# Design review: a nanobody against spermidine N(1)-acetyltransferase

The target is a bacterial spermidine N(1)-acetyltransferase.

Target sequence: MKKVLETDRLLLRELTVEDADNFYKLNENPNVIRYTGDSPFEDIQEAYTFLQNYKDYEVNGYGRWAVIDRSSHEFLGWCGLKYDRSKDETDIGFRFFEEHWNNGLATESAAACLKYGFEKLNLKKIIGRAMSDNIASIMVLQKLGLTFDKEFDFDGHKGFIYTIQKNR

Starting nanobody, numbered sequentially rather than by an antibody scheme: QVQLQESGGGLVEAGGSLRLSCLGSGLTSSILVMGWFRQAPGKEREFVASINPVIDQPNYADSVKGRFTISRDNAKNTVYLQMSSLKPEDTAVYYCAGLLASDEVVWGQGTQVTVSS

Modelled complex:
Amino acid sequence: MKKVLETDRLLLRELTVEDADNFYKLNENPNVIRYTGDSPFEDIQEAYTFLQNYKDYEVNGYGRWAVIDRSSHEFLGWCGLKYDRSKDETDIGFRFFEEHWNNGLATESAAACLKYGFEKLNLKKIIGRAMSDNIASIMVLQKLGLTFDKEFDFDGHKGFIYTIQKNR
Amino acid sequence: QVQLQESGGGLVEAGGSLRLSCLGSGLTSSILVMGWFRQAPGKEREFVASINPVIDQPNYADSVKGRFTISRDNAKNTVYLQMSSLKPEDTAVYYCAGLLASDEVVWGQGTQVTVSS
Repeated sequence: MKKVLETDRLLLRELTVEDADNFYKLNENPNVIRYTGDSPFEDIQEAYTFLQNYKDYEVNGYGRWAVIDRSSHEFLGWCGLKYDRSKDETDIGFRFFEEHWNNGLATESAAACLKYGFEKLNLKKIIGRAMSDNIASIMVLQKLGLTFDKEFDFDGHKGFIYTIQKNR
Repeated sequence: QVQLQESGGGLVEAGGSLRLSCLGSGLTSSILVMGWFRQAPGKEREFVASINPVIDQPNYADSVKGRFTISRDNAKNTVYLQMSSLKPEDTAVYYCAGLLASDEVVWGQGTQVTVSS
């Protein structure tokens, strides 16, 4: 287990192949993946293979992290930073089990990830992407201080890019 | 417990102006971002404008930038949407929304804006 950061309620750590069952179940719920452009994994083995091949930590020094409840040790979802080499951009993203929505976990985890990205990783800019009808995600990004940048094509859907600069 | 109430909608000619108001009541100190969304007939609800009161940062969708202005009066727990240069495609039900500390979104009941040509 490689710990990345903690918040009042949360531990963020690197994902491992031992998370495959939770990763499969998280992405099985159509409400969770509704606005992501992703398909669910066909089975736990596909989720395991995805995690086994996840090299972002090794290659970039950061990635999406498991979000763990500090008191119960429950896997709640993931939150973190993803580098896109083709555009030289880093995004913030999060995904939680539906039963944990509306508990402030997206804001708590993403705020900590943004601070980590700016202060520890020395990133200058972080973006957020959302489909235009993903109202909850849009408002969380705005709460975190990201501002509207532009429209873009989100896998055939209208999407928005929000940005935040270091020192905002 | 938190309630949002829109007002100021109506019928207006193209090129005209309207000012929408959104009054918050209840435990309104728990609302951390407020914004406006709209839904035209047969379409999904879409973002129009929002304001983060901590950093006083407005955000606008491209379709309204330069024509609409969001502002707030924290003493009155009210957010305004000043709409100018209205077009028929601005016809929609306009909803006020607030994001709570829990990341739950609370909605008002909506106010109809109809822009005639």

Nothing here is measured in a lab: the structures are predicted, and each outcome reflects how a model rates the interface.

## 1. Ala97 to Met, Leu100 to Phe

Both mutations lie in the binder's CDR3, where Ala97 rests against target Met139 and the backbone of Leu100 hydrogen-bonds to target Lys143. The mutant comes out far behind the starting design in the prediction, so the start remains the parent.

The model cannot place the mutant reliably on the target. A long methionine may not fit where alanine meets target Met139, although the phenylalanine could also be responsible.

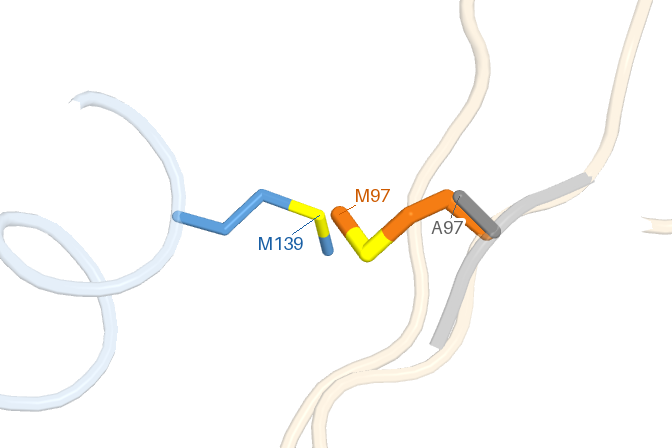
Binder Ala97 to Met is overlaid on the parent's pose near target Met139, with the old side chain gray, the new one orange and the target blue. Only one of the repeated predictions is pictured each time, with dashes for its possible hydrogen bonds; only those that persist from model to model count as bonds in the text.

## 2. Asn52 to Asp

In the binder's CDR2, Asn52 hydrogen-bonds to the backbone of target Gln142 and Lys143. The prediction puts this mutant behind the parent, and asparagine stays.

Asp52 only grazes target Gln142 and Gly145. Elsewhere, binder Gln57 loses contact with target Thr147, while binder Lys65 meets target Phe148. The likely problem is that a charged carboxylate cannot donate hydrogen bonds to backbone carbonyls as an amide can.

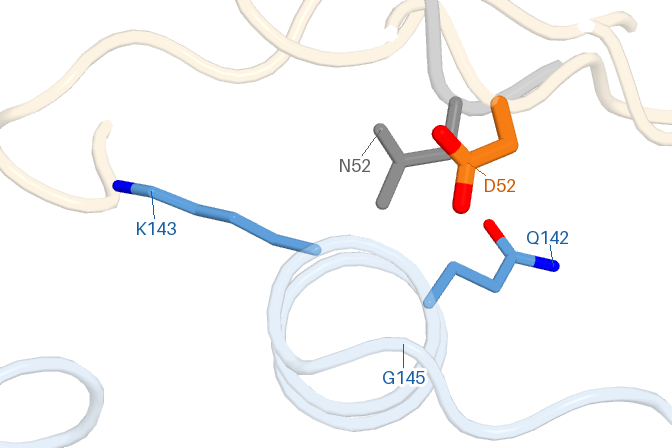
Binder Asn52 to Asp is shown with target Gln142, Lys143 and Gly145.

## 3. Leu32 to Lys, Ile55 to Ser

Binder Leu32, in CDR1, lies against target Lys143, and Ile55, in CDR2, just brushes target Gly145. This mutant comes out ahead in the prediction and becomes the parent, carrying both mutations.

Lys32 still leans on target Lys143 despite their shared charge, plausibly through its hydrocarbon stem. Ser55 has no consistent partner, and binder Asn52 loses its hydrogen bond to the backbone of target Gln142. These contacts do not explain the gain, and neither mutation can be credited alone.

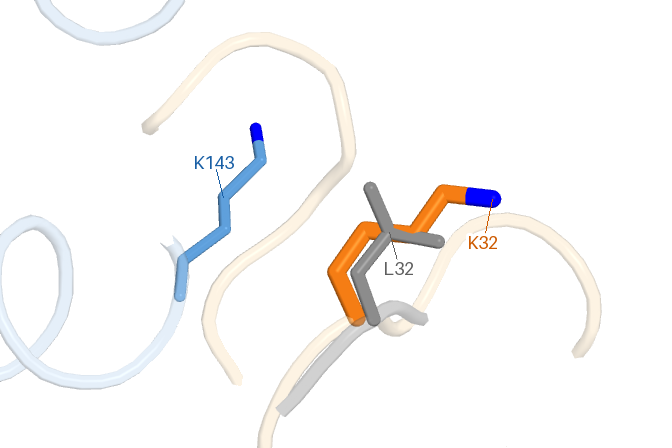
Binder Leu32 to Lys is shown beside target Lys143.

## 4. Ala97 to Trp, Glu104 to Gln

Within the binder's CDR3, Ala97 touches target Met139 and Glu104 touches target Asn102. The pair of mutations falls far behind in the prediction, and neither is kept.

No dependable binding arrangement emerges. Glutamine preserves the shape of glutamate while removing its charge, whereas tryptophan adds considerable bulk. Crowding at position 97 would fit both this result and mutant 1, but each includes a second mutation.

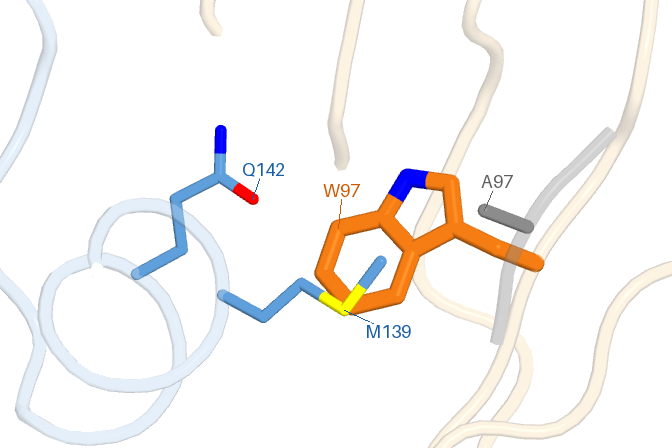
Binder Ala97 to Trp is shown with target Met139 and Gln142.

## 5. Ser50 to Thr, Leu99 to Tyr

Binder Ser50, in CDR2, hydrogen-bonds to target Gln142, while Leu99, in CDR3, nestles against Met139, Val140 and Lys143 on a target helix. The mutant trails the parent by a wide margin in the prediction and is dropped.

Its placement is too uncertain for contacts to be read. Tyrosine may be too large and polar for the mostly nonpolar patch that leucine covers, and threonine's extra methyl could also disturb the bond to target Gln142.

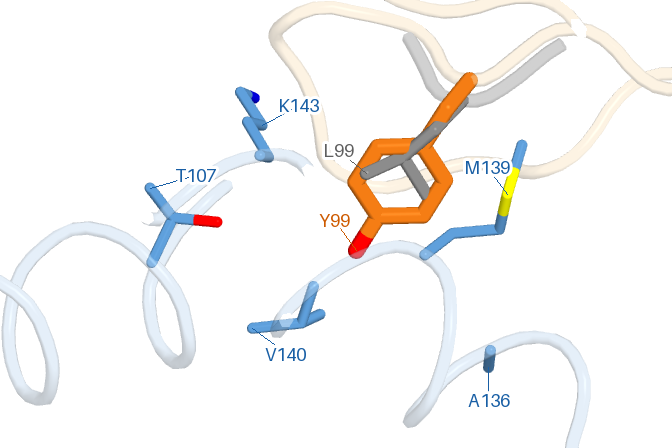
Binder Leu99 to Tyr is shown among target Thr107, Ala136, Met139, Val140 and Lys143.

## 6. Ser102 to Arg, Glu104 to Leu

Binder Ser102 pairs its backbone with that of Asn103 and Gly104 in a target loop, and both it and its CDR3 neighbor Glu104 touch target Asn102. In the prediction the mutant lands far behind, leaving the parent unchanged.

Arg102 keeps the pairing and adds hydrogen bonds to target Asn103 and the backbone of target Asn102, which Leu104 also touches. Binder Phe47 gains contact with target Gln142, but the backbone of binder Leu100 lets go of target Lys143. The more positive CDR3 may sit less well beside that lysine, at a cost the added hydrogen bonds do not repay.

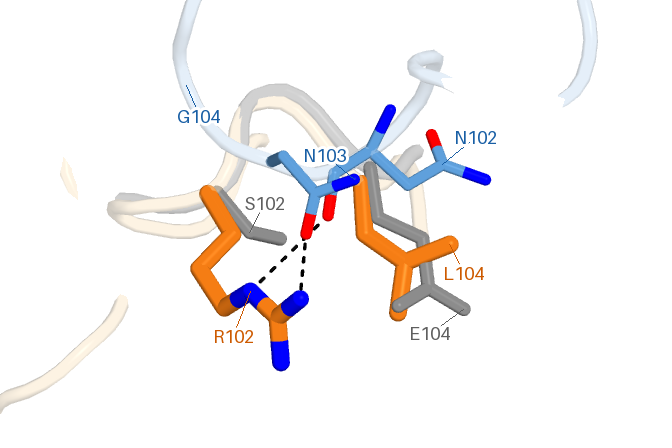
Binder Ser102 to Arg and Glu104 to Leu are shown with target Asn102, Asn103 and Gly104.

## 7. Ser102 to Asp

Binder Ser102, which runs along the target loop from Asn102 to Gly104, now changes alone. The mutant comes out about level with the parent in the prediction and is not carried forward.

Asp102 preserves the backbone pairing and the contact with target Asn102, and it also rests against target Asn103. Since main-chain atoms make the pairing, the position probably has some freedom in its side chain.

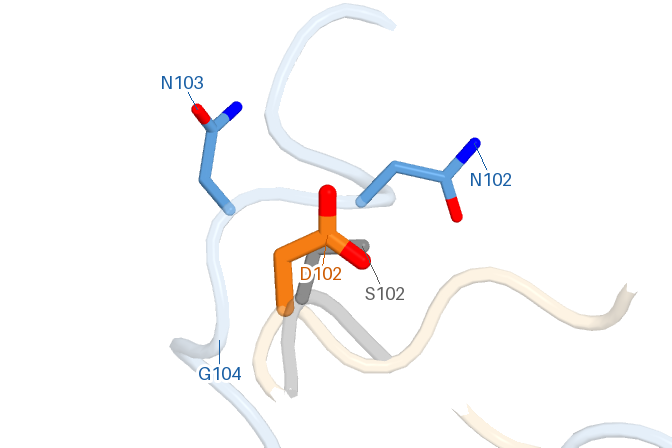
Binder Ser102 to Asp is shown beside target Asn102, Asn103 and Gly104.

## 8. Pro58 to Leu, Ser102 to Asn

Binder Pro58, in CDR2, has no lasting contact with the target, while Ser102 touches target Asn102 and pairs with the backbone of target Asn103 and Gly104. Together the mutations move the design ahead in the prediction, and both enter the parent.

The binder's new Asn102 keeps those contacts, lies against target Asn103 and hydrogen-bonds to the backbone of target Asn102. Leu58 finds no steady partner, but neighboring Gln57 now touches target Gly145 and bonds to its backbone. Binder Phe47 loses target Phe160. The gain could come from the new amide, from CDR2 resettling without its proline, or from both.

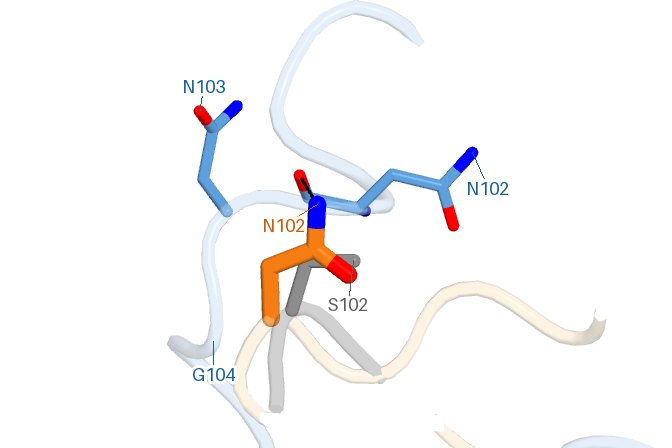
Binder Ser102 to Asn is shown with target Asn102, Asn103 and Gly104.

## 9. Gly98 to Arg, Leu100 to Val

In the binder's CDR3, Gly98 skims target Met139, and the backbone of Leu100 bonds to target Lys143. The prediction ranks this mutant far behind, so the parent stands.

Arg98 makes no more of target Met139 than glycine does, and Val100 loses the hydrogen bond to target Lys143. Binder Asn52 regains its bond to target Gln142, while binder Gln57 no longer lies against target Gly145. Replacing a flexible glycine or introducing a beta-branched valine may distort the loop around the target lysine, and the added positive charge could contribute.

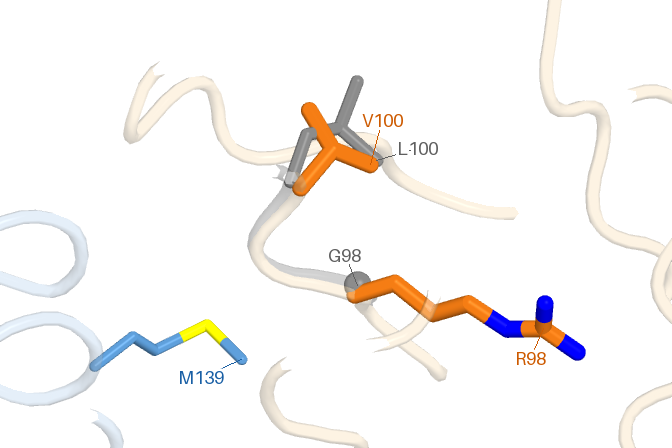
Binder Gly98 to Arg and Leu100 to Val are shown with target Met139.

## 10. Gln57 to Asn, Ala101 to Asp

Binder Gln57, in CDR2, touches target Gly145 and Thr147 and bonds to the glycine's backbone. In CDR3, the backbone of Ala101 bonds to target Lys143. Mutant and parent finish roughly even in the prediction, and the parent is retained.

The shorter Asn57 keeps the hydrogen bond and the contact with target Thr147, though it no longer packs against target Gly145. Asp101 keeps its backbone bond, and binder Asn52 again reaches the backbone of target Gln142. Preserving the existing hydrogen bonds probably explains why little changes.

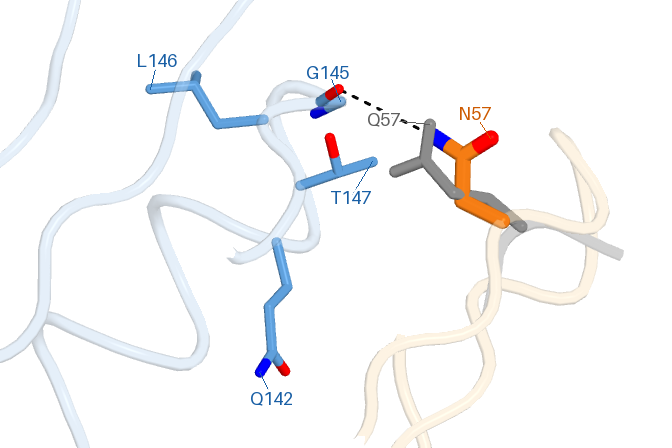
Binder Gln57 to Asn is shown with target Gln142, Gly145, Leu146 and Thr147.

## 11. Ser50 to Arg

This single mutation replaces the binder's CDR2 serine that hydrogen-bonds to target Gln142. It leaves the design far behind in the prediction and is discarded.

The model settles on no convincing complex. With nothing else changed, the loss belongs to position 50, where a long, charged arginine probably cannot fit in the space of a small hydroxyl side chain.

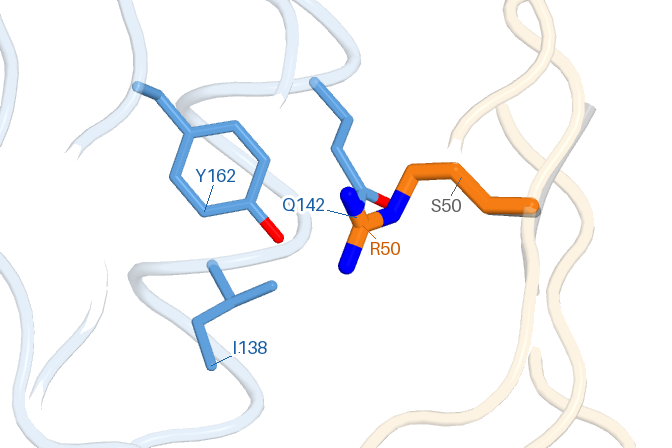
Binder Ser50 to Arg is overlaid on the parent's pose with target Ile138, Gln142 and Tyr162.

## 12. Leu99 to Phe, Ala101 to Ser

Binder Leu99 covers target Met139, Val140 and Lys143, and binder Ala101 bonds to that lysine through its backbone. The mutant comes out far behind in the prediction, and neither mutation is adopted.

Phe99 and Ser101 keep the same partners. Nearby, however, binder Ala97 loses target Met139 and binder Val105 loses target Ala136. One reading is that the larger ring props CDR3 away from the helix, although an effect of the serine cannot be excluded.

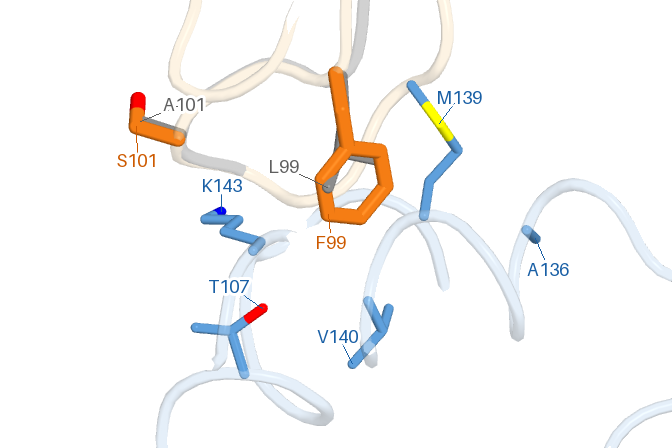
Binder Leu99 to Phe and Ala101 to Ser are shown with target Thr107, Ala136, Met139, Val140 and Lys143.

## 13. Leu99 to Phe, Asp103 to Tyr

Here binder Leu99, on the same helical patch, changes along with Asp103. That CDR3 aspartate forms a salt bridge with target Lys143, hydrogen-bonds to the side chain and backbone of target Thr107, and touches target Gly104 and Val140. The prediction places the mutant far behind, and the parent carries on.

Unlike mutant 12, which shares Phe99, this one yields no trustworthy pose. The contrast suggests that the aspartate matters, since a bulky, neutral tyrosine cannot reproduce its salt bridge or compact hydrogen bonding.

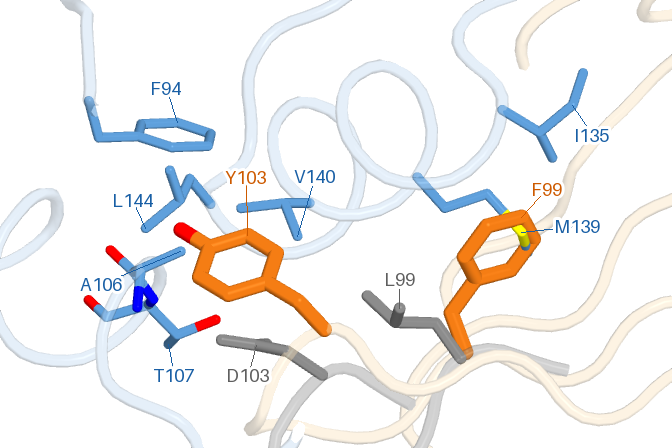
Binder Asp103 to Tyr and Leu99 to Phe are overlaid on the parent's pose, with target residues including Thr107, Met139 and Val140.

## 14. Ser55 to Leu

Ser55, in the binder's CDR2 since mutant 3, makes no regular contact with the target. With leucine there, the design pulls ahead in the prediction and becomes the parent.

Leu55 lightly touches target Lys143, Leu144 and Gly145. Binder Asn52 gains hydrogen bonds to the backbone of target Gln142 and Lys143, and binder Asp103 bonds to the backbone of target Ala106. Leucine may help seat CDR2 at the end of the helix. Hydrophobicity is not necessarily the whole reason, because mutant 3 improves while giving up an isoleucine here.

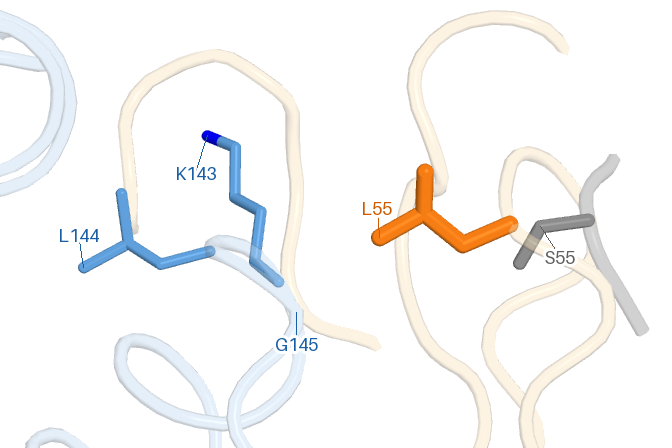
Binder Ser55 to Leu is shown with target Lys143, Leu144 and Gly145.

## 15. Gln57 to Arg, Val105 to Pro

Binder Gln57 bonds to the backbone of target Gly145 and touches both it and Thr147, while Val105, in CDR3, lies against target Ala136 and Met139. This mutant falls behind in the prediction and is set aside.

Arg57 gives up the glutamine's contacts and sits near the similarly charged target Arg168. Pro105 leaves the helix and only grazes target Asn102, though binder Phe47 picks up target Gln142. Charge repulsion and lost packing are both plausible causes.

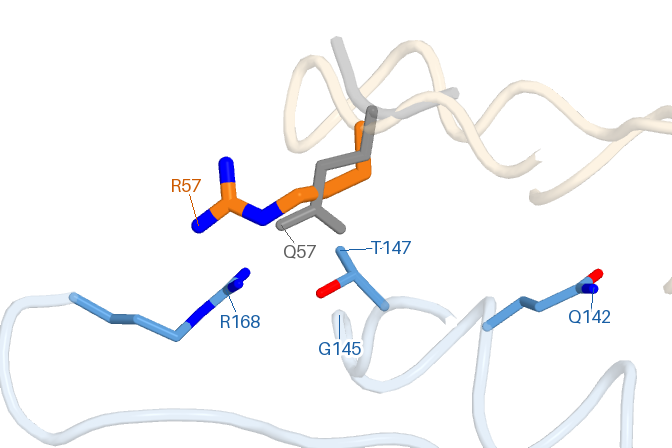
Binder Gln57 to Arg is shown with target Gln142, Gly145, Thr147 and Arg168.

## The resulting design and what the target favors

The best design is mutant 14, which comes out far ahead of the start in the prediction and has a confidently modelled interface. It carries Leu32 to Lys, Ile55 to Leu (by way of serine), Pro58 to Leu and Ser102 to Asn.

Final sequence: QVQLQESGGGLVEAGGSLRLSCLGSGLTSSIKVMGWFRQAPGKEREFVASINPVLDQLNYADSVKGRFTISRDNAKNTVYLQMSSLKPEDTAVYYCAGLLANDEVVWGQGTQVTVSS

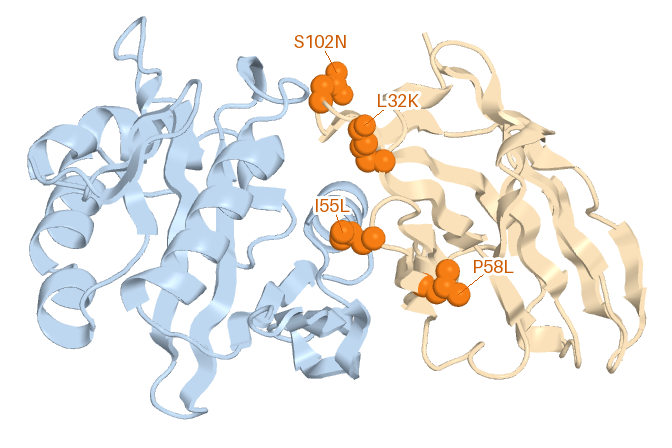
The whole final complex is shown with the target pale blue, the binder pale orange and the side chains that differ from the start as orange spheres.

The predictions favor a close, nonpolar fit along the target helix around Met139. Binder Ala97, Leu99 and Val105 supply small or medium aliphatic side chains, supported by Val33 and Phe37, with Trp107 against target Ile135. They also favor a CDR3 that holds target Lys143 through an aspartate at 103 and the backbone of residues 100 and 101.

Around that core, the favored binder residues are mostly compact and polar: serine at 50 for target Gln142, and amides at 52, 57 and 102 that bond to the target backbone. Position 102 also accepts serine or aspartate. Leucine in place of serine at 55 is the only predicted gain traced to a single mutation, while Lys32, Leu58 and Asn102 each arrive as part of a pair.

The predictions argue directly against arginine at binder position 50 and aspartate at 52. With less certainty, because the mutations come in pairs, they disfavor bulk at 97, aromatic rings at 99, loss of Asp103, proline at 105 and arginine at 57, 98 or 102. Overall, they favor preserving the shape of CDR3 against the helix and refining the edges of the interface.